# Recognition of a thioredoxin surface by an antibody Fv

The covered surface of Paraliobacillus thioredoxin centres on a loop bearing a proline and a phenylalanine. A largely nonpolar helical patch lies beside it, as do strands carrying polar and charged side chains. The binder is an antibody Fv, numbered sequentially along each chain.

Target: MVPIVKDNLPVADELGAMTFIHSPFCGTCHLARQILVKIEEEAGKNLFNEMNAALFPAFMQNKKIESVPCLFTISMNGEEQRIYSFEKMAQLSSALTHNG

Starting binder: VH: DVQLQESGPSLVKPSQTLSLTCSVTGDSITSDSWSWIRKFPGNRLEYMGYVDSSGETDYNPSLKSRISITRDTSKNQYYLDLNSVTTEDTATYYCANTAPDYWGQGTLVTVSA VL: DIVLTQSPATLSVTPGNSVSLSCRASQSKNGKLHWYQQKSHESPRLLIKAATELESGIPSRFSGSGSGTDFTLSINSVETEDFGMYFCQQTTFLWTTFGGGTKLEIK

This is the structural model for those sequences.
């Protein structure tokens, strides 16, 4: 995964961006990370950004992120999605094999 | 099967830097966030700060001028440096993961002349 | 900052009796409240997460209740192994704080 830091924050707003939003205070975020890392391993490349919600409170508010873990996505036509379900995160593998 | 183990000196003189190491086994430190927490002699717990999976940090505001948390991913270790200690920094120091679920055994650090 | 006030500071109980430990938050911020046990010479152990969810491997005599600013840890039929410190913890995805603790002691 590619970390989002202050200097590259706009990357999380790009068309096609997929950002794993986590927190140091989140007991289940490591499980979500494992799912997404497995998808990247199967794809053989980085697919996701990662963002620590505790460091970007304005982004959380502006994008209406209600909880963590969250996979925040922007489609190529600018449509935003907020995925909180581990099952739905795991189902992305077939769709993502064609984005490379 | 994640295990955390604190190491470092048990006695530090006032005005010196308290330096501790946490060794993590059973998982990579890049797969989680890692914390330092201390317990004072009166049983009060204080969350000191963390280093996240990407190496970014944040600290308790009461400590921000004196605290540094760093990591070495090749050793699977992370570190606490607390500068300019006083006797009020005498506590048991714990390393811990995320929220936390896994704690080290704790190490007592006494600050005394 | 959310301040957590635990009461009583010390609770003396005869084994077999039931007890309730209180944790009160200074404000409600949609955080999650967790309960920890710490026995002498041990690290804290998570008992209850998100106010009511019993952690795996924790005996069913432990339960959590409450919402908003008032939270309770209940222990039905206290056993001798239950004596020690109990801490509540409030967590948002931004930061976390601990309560001052309740010491559960025999008799």

Residues marked heavy or light belong to the binder, and all others to the target. Initially, heavy Tyr47 and Tyr50 and light Thr91, Trp95 and Thr96 surround Phe25, while heavy CDR-H2 hydrogen-bonds to Arg33, Glu50 and Asn52. Every structure and binding effect described here comes from computation, not experiment. Each design modifies the baseline, the best design up to that point.

Design 1. When histidine replaces light Phe93 and arginine replaces light Thr96, predicted affinity falls sharply. In the baseline, these CDR-L3 residues meet nonpolar partners: light Phe93 touches Ala53, Met60 and Val68, and light Thr96 touches Phe25. Burying polarity or charge there may be costly, but the variant cannot be positioned reliably, so its contacts are unknown.

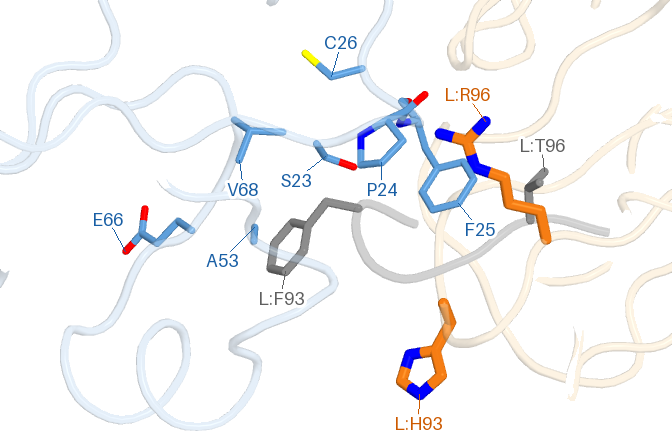
Light His93 and Arg96, laid onto the earlier pose near target Phe25 and Val68, with old side chains gray, new ones orange and target residues blue. The close-ups each come from a single predicted structure, whose polar contacts are dashed; the text goes by what most predictions agree on, which may be fewer bonds.

Design 2. With tryptophan in place of heavy Ser31 and histidine in place of heavy Tyr50, the modelled complex seems far more loosely bound. Heavy Ser31, in CDR-H1, only grazes the target, whereas heavy Tyr50 lies against Pro24 and Phe25 and hydrogen-bonds to Asn52. Losing the tyrosine is a plausible cause, though no dependable pose emerges.

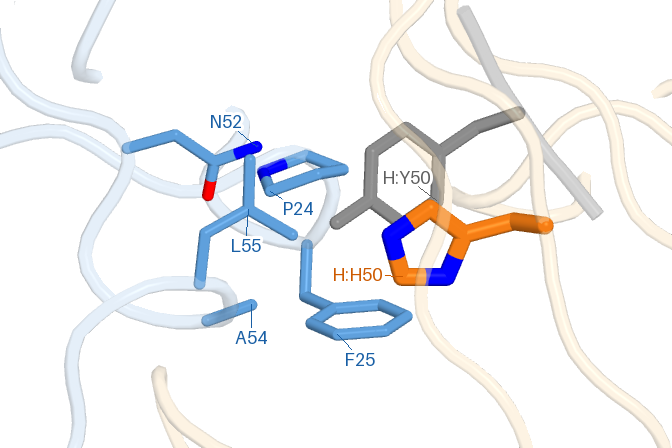
Histidine in place of heavy Tyr50, with target Pro24, Phe25 and Asn52.

Design 3. Computation places tyrosine for heavy Ser53, leucine for heavy Ala99, valine for light Thr91 and phenylalanine for light Leu94 above the baseline. Heavy Tyr53 exchanges hydrogen bonds to Arg33 and Glu50 for packing against His22 and Arg33. Light Phe94 extends beyond Ala54 to Ala53 and Pro57, light Val91 stays on Phe25, and heavy Leu99 remains peripheral. Broader packing probably helps, and all four substitutions are carried forward.

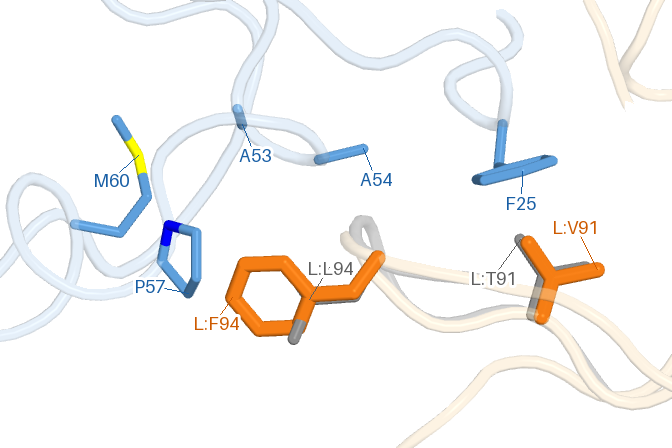
Light Phe94 and Val91 with target Phe25, Ala53, Ala54 and Pro57.

Design 4. When phenylalanine replaces heavy Tyr53 and isoleucine replaces light Thr92, predicted affinity falls. The heavy-chain ring keeps His22 and Arg33 and adds His30, while light position 92 stays marginal. Neighbouring light Phe93 loses Glu66 and Ser67, so the cost may be indirect.

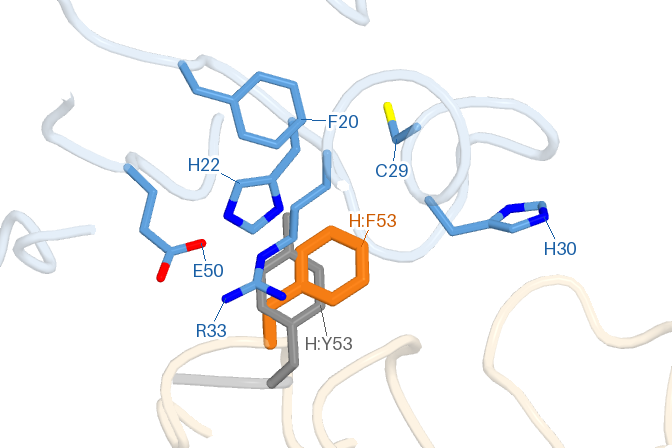
Phenylalanine in place of heavy Tyr53, with target His22, His30 and Arg33.

Design 5. With isoleucine in place of light Phe93, the modelled complex seems more tightly bound. The backbone hydrogen bond to Ser23 persists, as does packing on Ser67 and Val68. The side chain leaves Glu66 and reaches Ala53 and Met60, suggesting that a compact, branched group fits this mostly nonpolar recess better than a ring. This becomes the baseline.

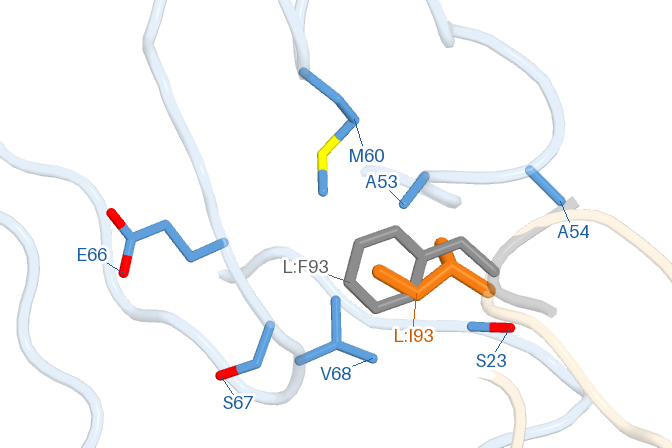
Isoleucine in place of light Phe93, with target Ser23, Ala53, Met60 and Val68.

Design 6. Computation places phenylalanine for light Val91 level with the baseline. Either side chain rests on Phe25, and the larger one finds no additional partner. The valine stays.

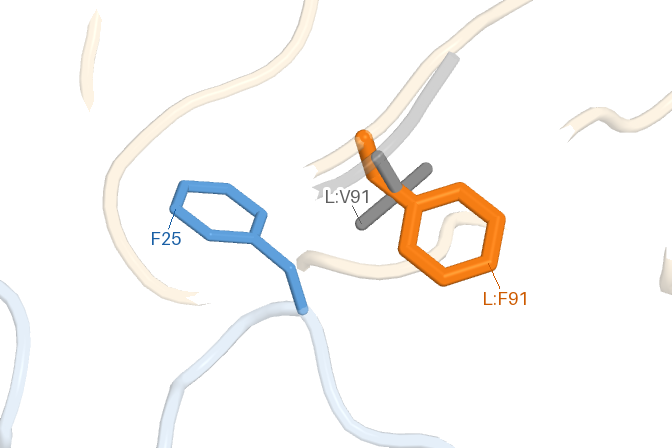
Phenylalanine in place of light Val91, with target Phe25.

Design 7. When alanine replaces heavy Asp52, predicted affinity falls. A methyl group cannot make the aspartate's hydrogen bond to Asn52, and nearby heavy Ser54 and Glu56 lose Pro3 and Val5, respectively. Heavy Tyr53 gains a bond to His22 without making up the loss. The aspartate probably both anchors and positions CDR-H2.

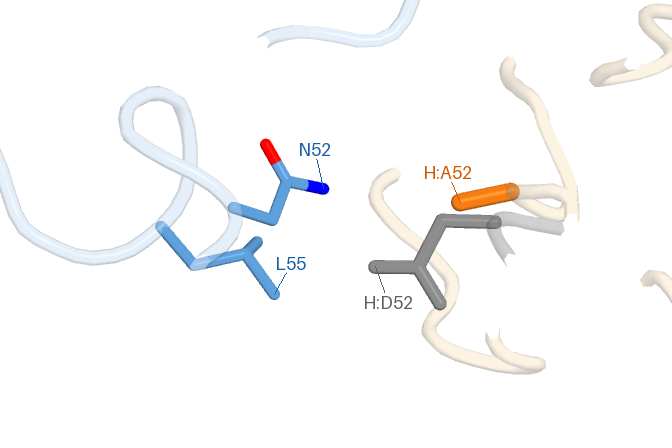
Alanine in place of heavy Asp52, with target Asn52 and Leu55.

Design 8. With threonine in place of heavy Tyr53 and leucine in place of light Phe94, the modelled complex seems more loosely bound. The threonine scarcely reaches His22 and Arg33, and the leucine keeps Ala54 and Pro57 but gives up Ala53 and Met60. Both changes remove an aromatic face, and either could be responsible.

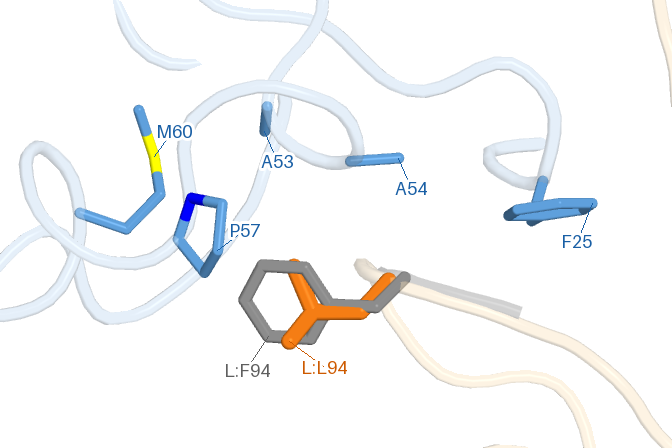
Leucine in place of light Phe94, with target Ala53, Ala54, Pro57 and Met60.

Design 9. Computation places tryptophan for heavy Asp58 and asparagine for light Ile93 far below the baseline. The tryptophan touches Leu55, as the aspartate does. The asparagine retains the backbone bond to Ser23 but packs only against Val68, and light Trp95 leaves Phe25. Thinner packing by CDR-L3 may explain the decline, although the bulky tryptophan could contribute.

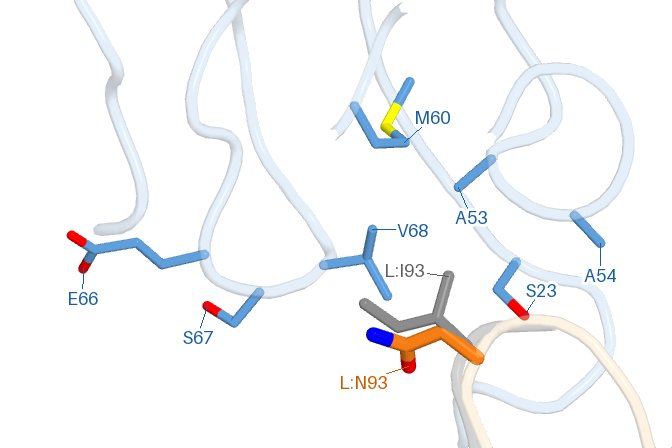
Asparagine in place of light Ile93, with target Ser23, Ala53, Met60 and Val68.

Design 10. When histidine replaces heavy Tyr50, methionines replace heavy Ser54 and Leu99, and aspartate replaces light Phe94, predicted affinity falls sharply. The histidine lacks the bond to Asn52, heavy Met54 trades Pro3 for Glu50, and heavy Met99 is marginal. Light Asp94 touches only Ala54, bringing charge to a nonpolar patch that probably cannot compensate it. Light Trp95 again loses Phe25.

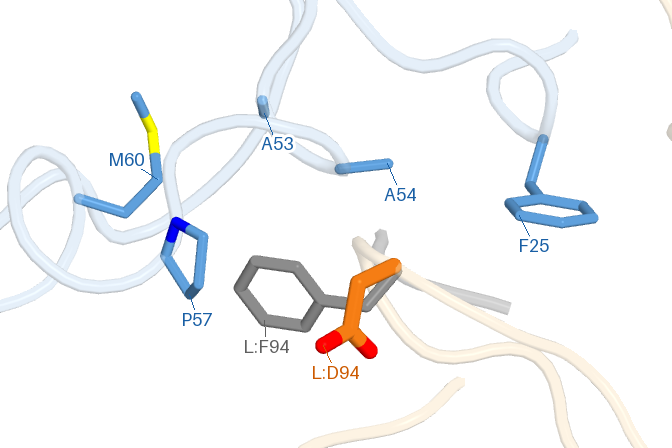
Aspartate in place of light Phe94, with target Ala53, Ala54, Pro57 and Met60.

Design 11. With phenylalanines in place of heavy Tyr50, light Val91 and light Ile93, and isoleucine in place of light Thr96, the modelled complex seems far more loosely bound. All three rings reach additional residues, and light Ile96 stays on Phe25. However, heavy Phe50 has no hydroxyl for Asn52, and light Trp95 loses Phe25. The added bulk may crowd the site, and design 5 already favors isoleucine at light position 93.

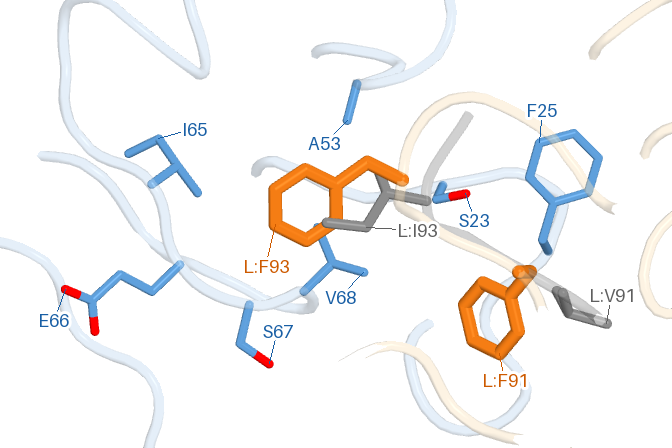
Light Phe93 and Phe91 with target Phe25, Ala53, Ile65 and Val68.

Design 12. Computation places leucine for heavy Ser54 and glutamine for heavy Glu56 above the baseline. The leucine keeps Pro3 and adds Glu50, while the glutamine keeps Leu55 but releases Val5. Heavy Tyr53 now hydrogen-bonds to His22, Arg33 and Glu50. Added packing and the removal of a charge beside Leu55 may settle CDR-H2, and both substitutions are carried forward.

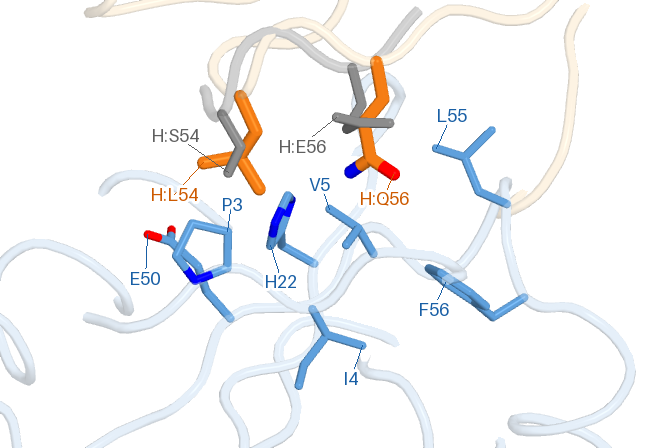
Heavy Leu54 and Gln56 with target Pro3, Val5, Glu50 and Leu55.

Design 13. When serine replaces light Thr96, predicted affinity holds. Both residues touch Phe25, so the threonine's methyl group appears dispensable. The baseline is unchanged.

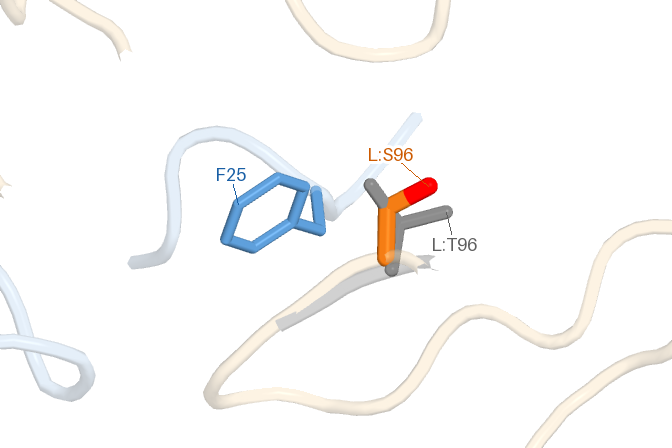
Serine in place of light Thr96, with target Phe25.

Design 14. With valine in place of heavy Thr98, leucines in place of light Thr92 and Phe94, and proline in place of light Thr96, the modelled complex seems far more loosely bound. The valine, in CDR-H3, cannot hydrogen-bond to the Pro24 backbone. Light Leu94 largely withdraws from the helical patch, and light Ile93 loses Met60 and its bond to Ser23. Light Leu92 remains marginal, and the proline, though still on Phe25, may distort CDR-L3.

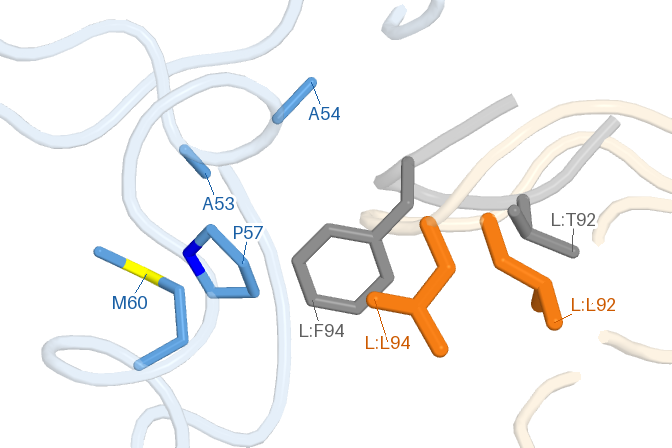
Light Leu94 and Leu92 with target Ala53, Ala54, Pro57 and Met60.

Design 15. Computation places threonine for light Ile93 and valine for light Thr96 level with the baseline. The threonine keeps Val68 and the Ser23 bond but loses Met60 and Ser67. Light Val96 stays on Phe25, which heavy Thr98 now also touches. These changes may offset one another, or threonine's branched shape may suffice. Neither is adopted.

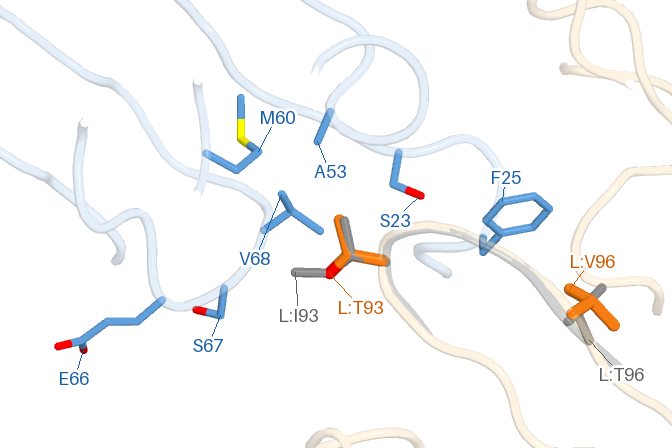
Light Thr93 and Val96 with target Ser23, Phe25, Met60 and Val68.

Design 16. When isoleucine replaces heavy Tyr53, predicted affinity holds. The isoleucine touches only Arg33 and forfeits the tyrosine's hydrogen bonds, while heavy Ser33 gains Pro24. Those bonds may be worth little once the cost of displacing water is paid. The tyrosine stays.

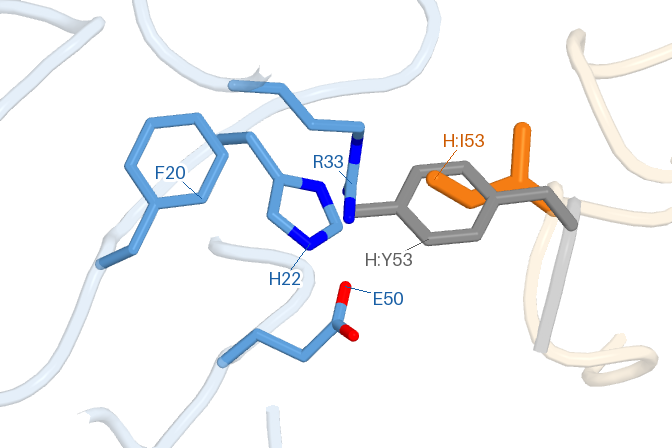
Isoleucine in place of heavy Tyr53, with target His22, Arg33 and Glu50.

Design 17. With glutamine, isoleucine and tryptophan in place of heavy Tyr50, Tyr53 and Thr98, respectively, and methionine in place of light Ile93, the modelled complex seems far more loosely bound. Heavy Gln50 loses the Asn52 bond, and heavy Trp98 trades the Pro24 bond for packing on Phe25, Cys26 and Gly27. Light Met93 exchanges Met60 for Ala53 and Glu66. Since heavy Ile53 is tolerated alone, the other substitutions are likelier causes.

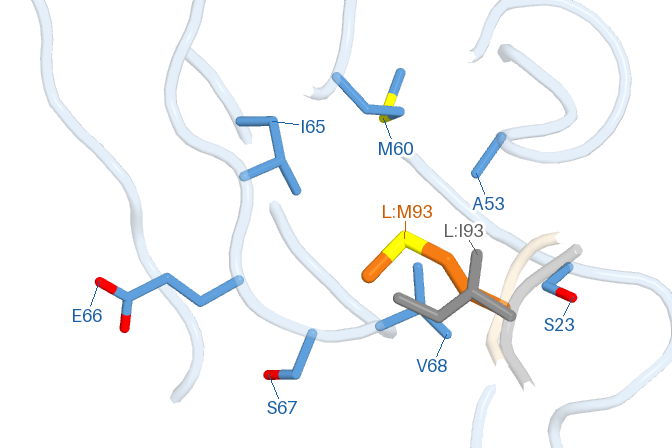
Methionine in place of light Ile93, with target Ala53, Met60, Glu66 and Val68.

Design 18. Computation places methionine for heavy Leu99 and isoleucine for light Val91 level with the baseline. The methionine adds Cys26 to Phe25 and Gly27, and the isoleucine stays on Phe25. These conservative exchanges appear to preserve the fit, and neither is adopted.

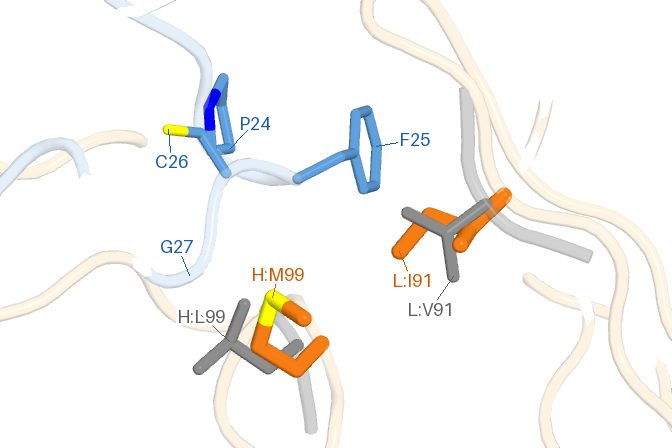
Heavy Met99 and light Ile91 with target Phe25, Cys26 and Gly27.

The best overall is design 12, which has a confidently modelled interface and is predicted to bind far better than the starting Fv. It carries heavy Tyr53, Leu54, Gln56 and Leu99, and light Val91, Ile93 and Phe94.

Final binder: VH: DVQLQESGPSLVKPSQTLSLTCSVTGDSITSDSWSWIRKFPGNRLEYMGYVDYLGQTDYNPSLKSRISITRDTSKNQYYLDLNSVTTEDTATYYCANTLPDYWGQGTLVTVSA VL: DIVLTQSPATLSVTPGNSVSLSCRASQSKNGKLHWYQQKSHESPRLLIKAATELESGIPSRFSGSGSGTDFTLSINSVETEDFGMYFCQQVTIFWTTFGGGTKLEIK

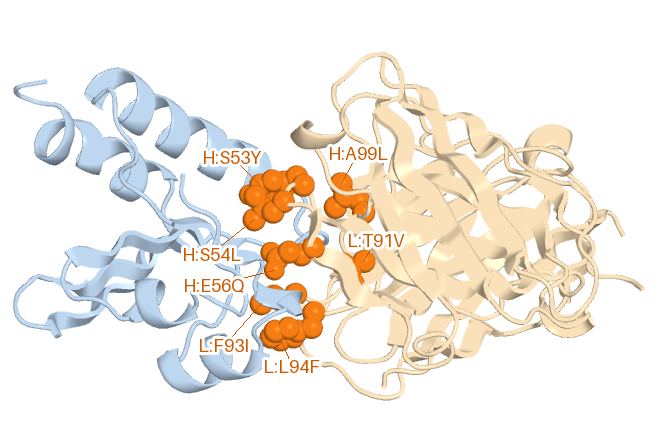
The final complex, with the target pale blue, the binder pale orange and side chains that differ from the start as orange spheres.

The predictions favor enclosing Phe25 with heavy Tyr47, Tyr50 and Leu99 and light Trp95, with some latitude at light positions 91 and 96. The helical patch suits an aromatic ring at light position 94, and the recess near Val68 suits a compact, branched residue at light position 93. Along CDR-H2, they favor tyrosine or isoleucine at heavy position 53, followed by the pairing of heavy Leu54 and Gln56.

They also favor keeping the hydrogen bonds from heavy Tyr50 and Asp52 to Asn52, from heavy Thr98 to Pro24, and from the light Ile93 backbone to Ser23. Of these side chains, heavy Asp52 has the most direct support, since the evidence for heavy Tyr50 and Thr98 comes from combined substitutions. With the same caution, the predictions argue against charge at light positions 94 and 96, proline at light position 96, and several bulky additions around Phe25 at once.